Reshaping a nanobody against the hydrogenase assembly protein HypC

The surface this nanobody covers on HypC, an archaeal hydrogenase assembly protein, is a patch of strands and loops with the edge of a helix alongside. Hydrophobic side chains lie across it, interspersed with glutamines and bordered by charges. Every structure and binding outcome described here comes from computation, and none has been measured.

The target sequence is MCLAIPGKVVSIDKEKGFATVNYSGEQRKASTQLVEVKPGDYVIVQAQFIIQKIPKKEALEAIKVWQENEKK

The starting nanobody is QVQLQESGGGLVQAGGSLRLSCAASGRTSSINAMGWFRQAPGKEREFVATVVLSNGKLVYADFVKGRFTLSRDNAKNMVYLQMNSLKPEDTAVYYCGAASRELSGSRERFIFYWGQGTQVTVSS

This is the structural model for those sequences.
């Protein structure tokens, strides 16, 4: 489970209802049952479910802030 | 705004069966999906089975392999998990979860609500 950091949708398995979501090279599956997504979308995941799409600009800013806090 | 109450957990021998129940109350009109998750000691909570309430679509985790069946009572905002052919590996706290649409501002997002969990212990 990510700490509310946005991830990027890499691929979608429509038959099983899951997306692969990338977090700086680490990939995790998340359900697409609640939110329709496509590759390239930035998303928030909770409990293995995509719960929100985030505009790219906001997602990149949130990721940048997260990365800066990890270096502290 | 949404309360979830699980029941039906317990101790069972390998190969046995249990039926879990979950009742939703509160602002149930905003619930879009309900289902079951589990968490074993030292592990992350993992998806087991869910249903989308608007169309009845059921999705199961791969490890279920036909052993568990999710069902619902359309009138009561209840879901059930029939667990058959139980294995010691299924030992976990089982949580009912519900995803509800949040209607705040111009953005739509979903929030999960959780029950307090019911223990399932499968002995060999």
């Amino acid at each position: 489970m990510c700490l509310a950091i946005p991830g990027k949708v890499v691929s979608i398995d429509k038959e099983k209802g899951f997306a692969t979501v990338n977090y700086s090279g680490e990939q995790r599956k998340a359900s697409t049952q609640l939110v329709e997504v496509k590759p390239g979308d930035y998303v928030i995941v909770q409990a293995q479910f995509i719960i929100q799409k985030i505009p790219k600009k906001e997602a990149l800013e949130a990721i940048k802030v997260w990365q800066e806090n990890e270096k502290k | 705004q949404v309360q979830l109450q699980e029941s039906g957990g317990g101790l069972v021998q390998a190969g046995g069966s249990l039926r879990l129940s979950c009742a939703a109350s509160g602002r149930t009109s905003s619930i879009n999906a309900m289902g079951w998750f589990r968490q074993a000691p030292g592990k992350e909570r993992e998806f087991v089975a869910t249903v989308v309430l608007s169309n009845g679509k059921l999705v199961y985790a791969d490890f279920v392999k036909g052993r568990f069946t999710l069902s619902r009572d359309n009138a009561k905002n209840m879901v059930y998990l029939q667990m058959n052919s139980l294995k010691p590996e299924d030992t976990a706290v089982y949580y009912c979860g519900a995803a509800s649409r949040e209607l705040s501002g111009s953005r739509e997002r979903f929030i999960f609500y959780w029950g307090q969990g019911t223990q399932v212990t499968v002995s060999s």

Residues are numbered sequentially along each chain, without an antibody numbering scheme. In the starting model, the binder's framework residues F37, F47 and W114 cover target F18, A47 and F49 between them. CDR2 meets target Q33, while CDR3 runs from target L34 past I51 to E58. Each design mutates the best binder so far, the incumbent, and is compared with it.

The first design, E108D/F110L, is predicted to engage the target far less strongly than the incumbent. In CDR3, E108 only grazes target Q52, but F110 nestles against target L34, V35 and I51 and forms a backbone hydrogen bond with I51. The variant cannot be placed reliably on the target. Losing the ring is the likelier cause, although the pair does not establish this.

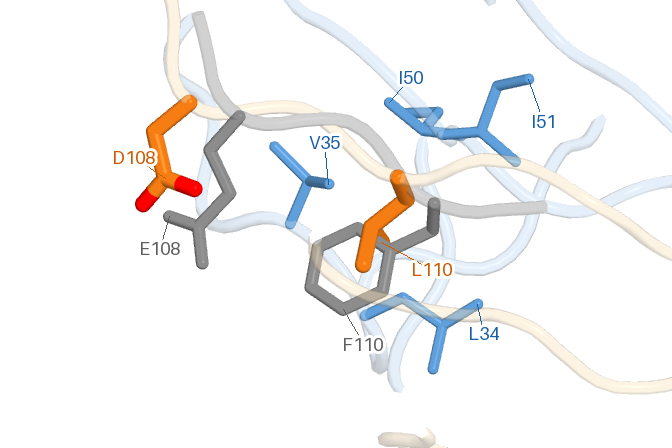
E108D/F110L near target L34, V35, I50 and I51, with old side chains in gray, new ones in orange and target residues in blue. Dashes in these pictures mark polar contacts in a single prediction; some don't hold up in repeat predictions, and the text doesn't count them.

With V52L/R109F, predicted affinity worsens. V52 in CDR2 rests against target Q33, and R109 in CDR3 lies along target Q52. Both replacements are hydrophobic, and phenylalanine puts a rigid ring where a flexible, charged chain meets a polar neighbor. No dependable model of the complex emerges, and either mutation could be responsible.

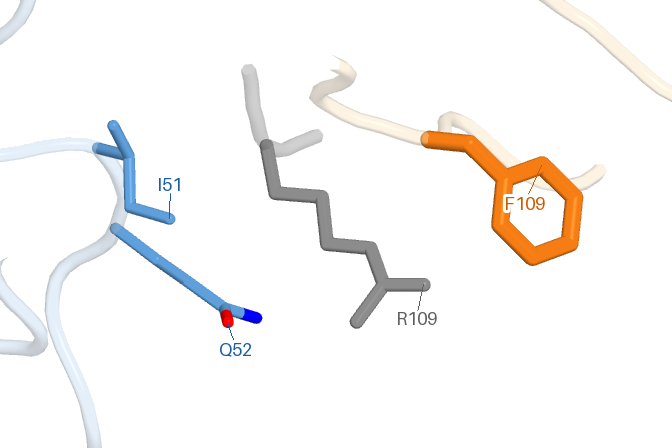
R109F laid onto the earlier design's pose, beside target I51 and Q52.

After V52L/L53P, the binder is expected to hold the target much more loosely. L53 has no persistent contact to lose, but proline restricts the backbone and could distort CDR2 just beside the contact between V52 and target Q33. This remains conjecture, because the binding geometry is uncertain and the leucine at 52 is not tested separately.

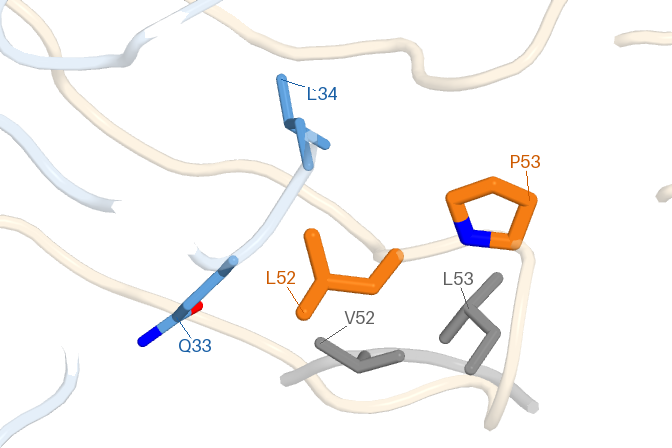
V52L/L53P with target Q33 and L34.

F110L alone brings a steep fall in predicted affinity. The modelled complex again becomes unreliable, so this mutation is enough to account for the first design's result. Leucine is hydrophobic and has the same backbone groups, which suggests that target L34, V35 and I51 call for the size and flat shape of phenylalanine.

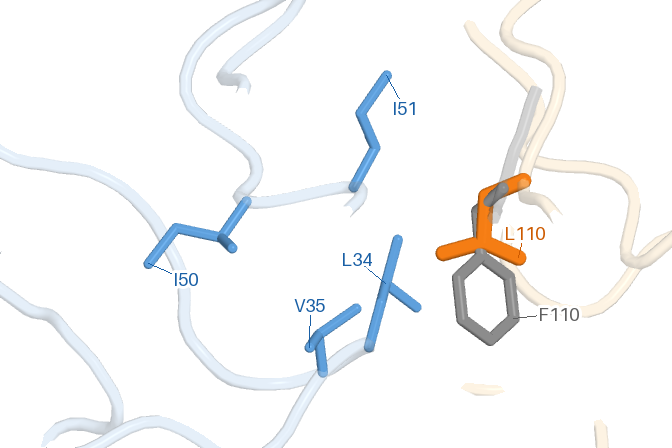
F110L with target L34, V35, I50 and I51.

If we introduce R109I, we see looser predicted binding. The contact with target Q52 gives way to a complex too uncertain to interpret. Isoleucine is shorter than arginine, uncharged and branched near the backbone, and any of these differences might matter at this polar spot.

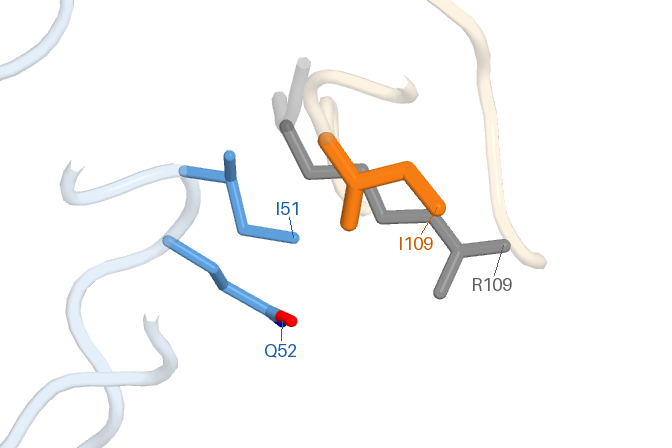
R109I beside target I51 and Q52.

The T50I/V59T variant engages the target more strongly than the incumbent in the prediction. These CDR2 mutations exchange roles. T50 hydrogen-bonds to target Q33 and touches target F49, whereas I50 keeps only the F49 contact. Meanwhile, T59 retains valine's contact with Q33 and adds a hydrogen bond to it. The aromatic ring thus gains a more hydrophobic neighbor while the glutamine keeps a polar partner. Neither mutation can be credited alone, and both pass into the new incumbent.

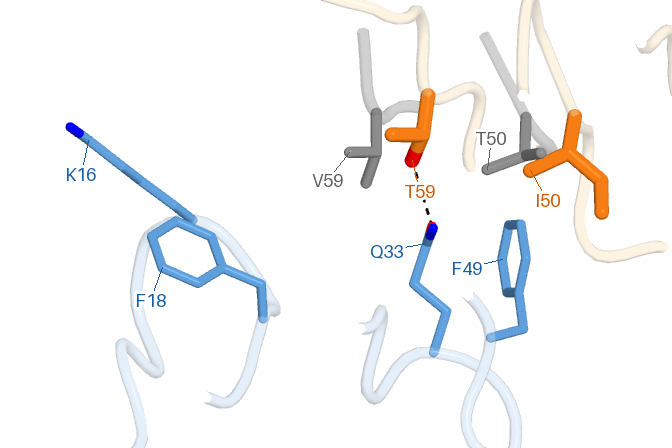
T50I/V59T with target K16, F18, Q33 and F49.

With R109L, computed affinity worsens sharply. The arginine lying along target Q52 is again removed, and the binder finds no well-defined placement. Leucine lacks isoleucine's branch near the backbone, so that branch cannot be the common problem. The loss of arginine's reach or polar tip fits the results better.

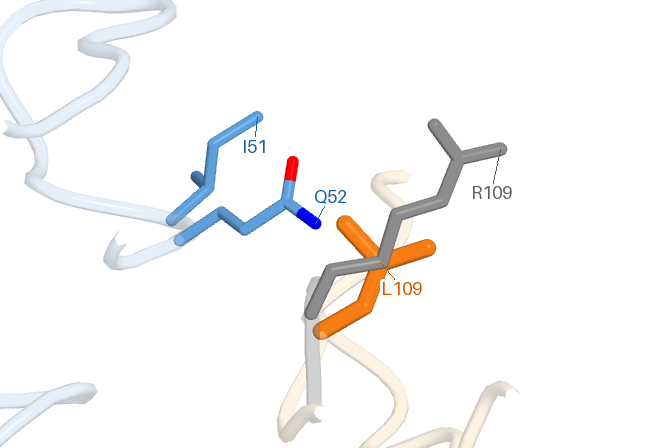
R109L beside target I51 and Q52.

After A99L/R107L, the modelled hold on the target is far looser. In CDR3, the small A99 sits against target L34, while R107 touches target P55 and forms a salt bridge with E58. Leucine may crowd the first site and cannot supply the charge at the second. Without a trustworthy model, the two effects cannot be told apart.

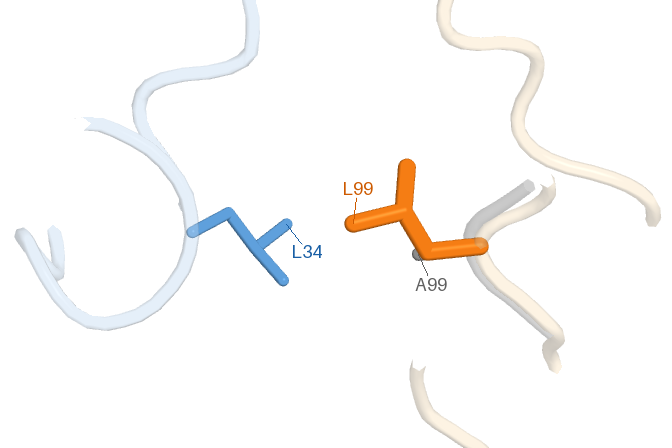
A99L laid onto the earlier design's pose, next to target L34.

L53I leaves predicted affinity essentially level. Neither leucine nor isoleucine makes lasting contact with the target from this CDR2 position, so exchanging the isomers has little to act on. The incumbent keeps L53.

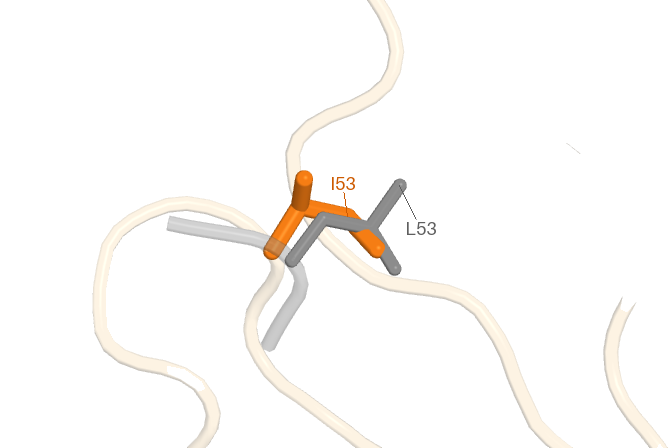
L53I, with no target residue close enough to be drawn.

Introducing A33L gives tighter predicted binding. Alanine at this CDR1 position only just reaches target L34, whereas leucine settles against both L34 and F49, apparently filling spare room between hydrophobic side chains. A salt bridge also appears elsewhere, between framework E44 and target R28, and may contribute. This design becomes the incumbent.

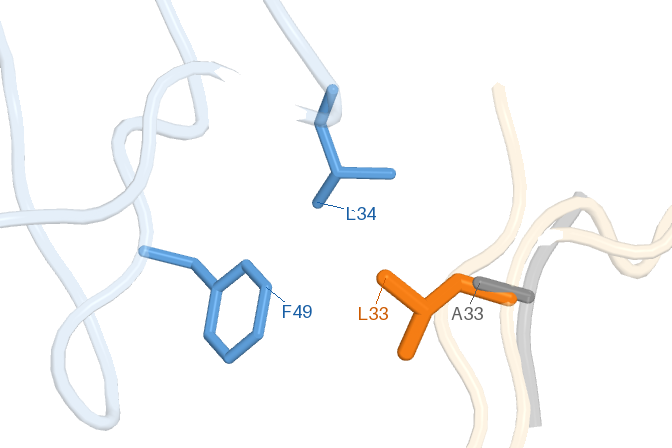
A33L with target L34 and F49.

The A99P/F110Y variant is computed to engage the target far less strongly. Proline constrains CDR3 where A99 meets target L34, and tyrosine brings a hydroxyl group into the hydrophobic site formed by target L34, V35 and I51. Either could be disruptive, and the model is too uncertain to show which.

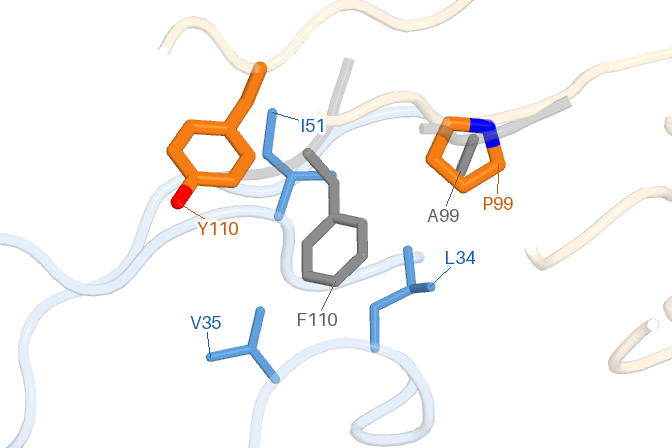
A99P/F110Y laid onto the earlier design's pose, with target L34, V35 and I51.

With A99W/R107K, predicted affinity again drops a long way, and no clear binding geometry remains. Lysine preserves the charge that R107 offers target E58, though with shorter reach. Tryptophan is enormous beside the alanine that fits against target L34. Crowding is therefore a plausible cause, but the lysine is not cleared.

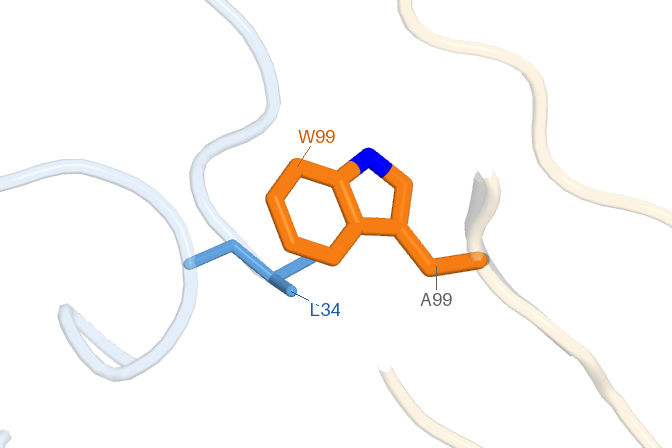
A99W laid onto the earlier design's pose, next to target L34.

After E108D alone, the binder is expected to hold on about as tightly as the incumbent. Glutamate skims target Q52, and aspartate skims I51 and Q52. Shortening such a peripheral side chain while keeping its charge seems to matter little, which further points to F110L in the first design. E108 stays.

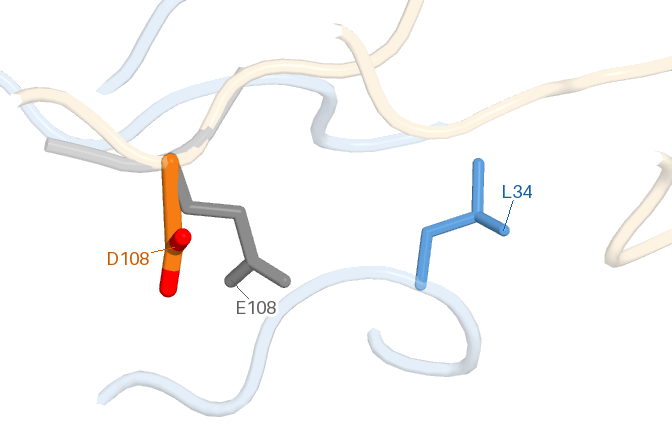
E108D, shown with target L34.

L33V/F110I produces a large decline in predicted affinity. Valine shortens the side chain that reaches target L34 and F49, while isoleucine removes the ring that covers target L34, V35 and I51. The binder no longer docks convincingly. Both sides of L34 probably lose coverage, though the share due to each mutation is unknown.

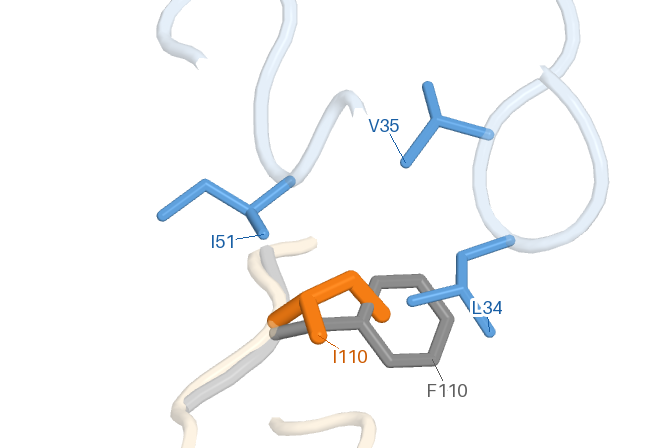
F110I with target L34, V35 and I51.

If we introduce L33R, predicted binding becomes much looser. Leucine's contacts with target L34 and F49 give way to an ill-defined complex. Arginine would put a long, charged side chain between hydrophobic ones, where shedding water is costly. Alongside the alanine and leucine results, this suggests that the site rewards added bulk when it is nonpolar.

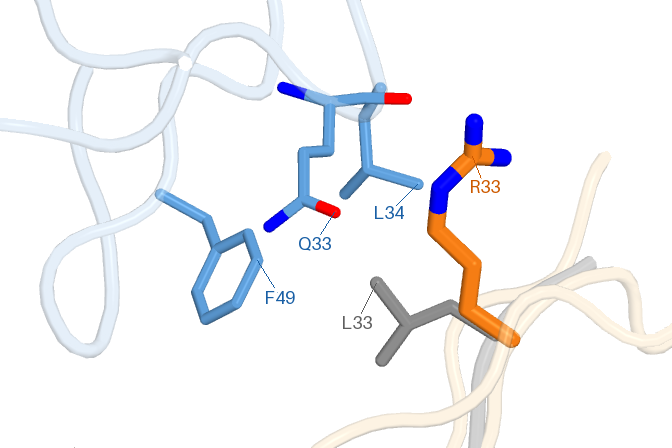
L33R laid onto the earlier design's pose, with target Q33, L34 and F49.

The R109G variant engages the target far less strongly in the model. Glycine loses the contact with target Q52, and nearby binder R107 loses its contact with target P55. Since glycine fares poorly just as the hydrophobic replacements do, arginine appears to contribute something of its own, perhaps helping to hold this stretch of CDR3 in position.

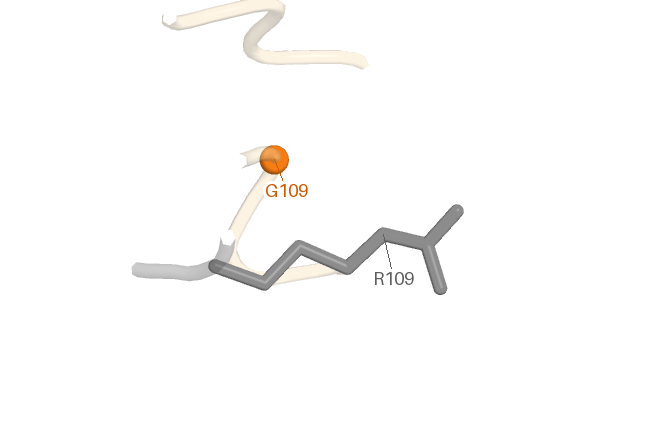
R109G, with the old binder laid onto the new pose and no target residue close enough to be drawn.

With V52L/S100T, predicted affinity improves. In the incumbent, V52 now only brushes target Q33, and the longer leucine restores close contact. Position 100 in CDR3 has no consistent target contact as serine or threonine. The visible gain is at 52, but an indirect effect of T100 cannot be excluded. The earlier losses with V52L involved different partner mutations and a different incumbent, so they did not rule leucine out. Both mutations are carried forward.

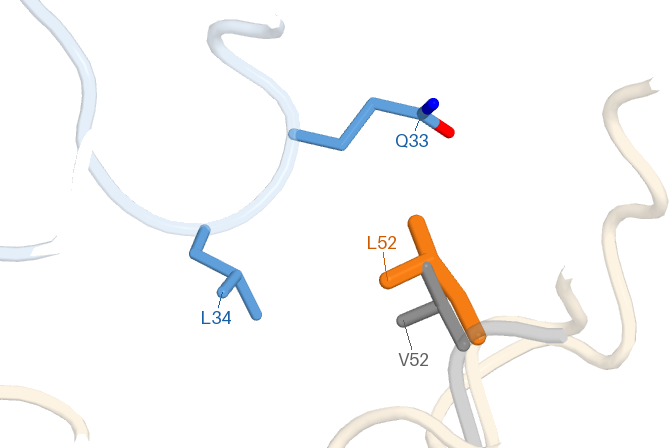
V52L with target Q33 and L34.

After F112L, the binder is predicted to hold the target more loosely. In the incumbent, this CDR3 phenylalanine spans target L34, Q46, F49 and I51. Leucine retains Q46 and I51 but lets go of L34 and F49, suggesting that the broad ring is needed to bridge the patch. Closer contact between binder T59 and target Q33 does not make up the loss, and F112 is kept.

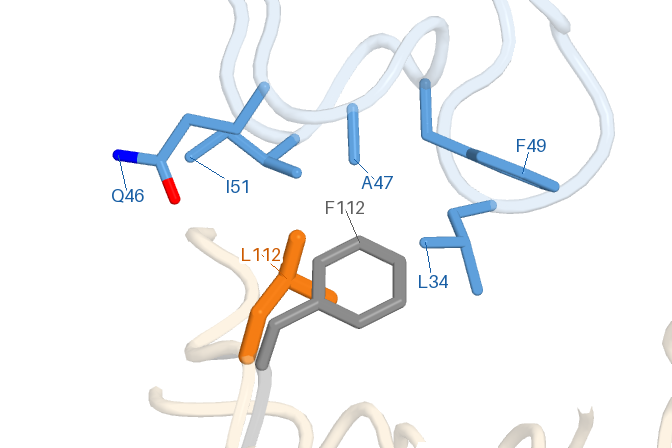
F112L with target L34, Q46, A47, F49 and I51.

The best design overall carries A33L/T50I/V52L/V59T/S100T. It is predicted to bind far better than the starting nanobody, and its interface is modelled with confidence.

Its sequence is QVQLQESGGGLVQAGGSLRLSCAASGRTSSINLMGWFRQAPGKEREFVAIVLLSNGKLTYADFVKGRFTLSRDNAKNMVYLQMNSLKPEDTAVYYCGAATRELSGSRERFIFYWGQGTQVTVSS

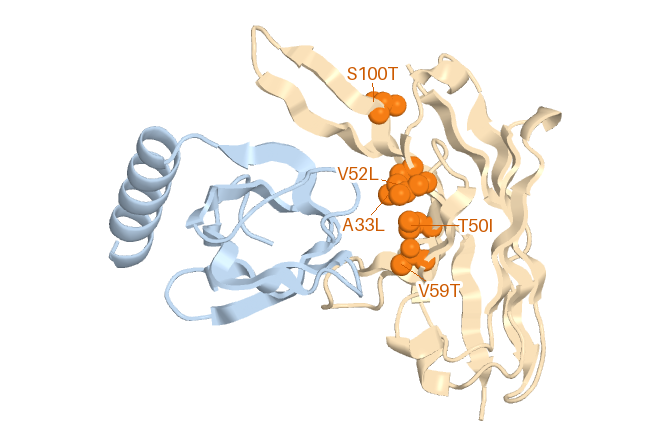
The whole final complex, with the target in pale blue, the binder in pale orange and side chains that differ from the start as orange spheres.

The predictions favor a binder that closely covers the target's hydrophobic patch of L34, V35, F49 and I51. Phenylalanines at binder positions 110 and 112 carry much of this interface, with F110 also hydrogen-bonding to the target backbone, and leucine at 33 fills in against L34 and F49. Framework F37, F47 and W114, never varied here, extend the cover over target F18, A47 and F49. In CDR2, the favored arrangement sets isoleucine at 50 against target F49, and offers target Q33 a leucine at 52 and a hydrogen-bonding threonine at 59.

Around the rim, the models favor keeping arginine at binder position 109 beside target Q52, along with the salt bridges from binder R107 to target E58 and binder E44 to target R28. Conservative swaps at binder positions 53 and 108 make little predicted difference. The changes to avoid are smaller aliphatic side chains at 110 or 112, arginine at 33, and hydrophobic residues or glycine at 109. Bulk or proline at 99, proline at 53 and replacement of R107 also look unfavorable, though that evidence comes only from paired mutations.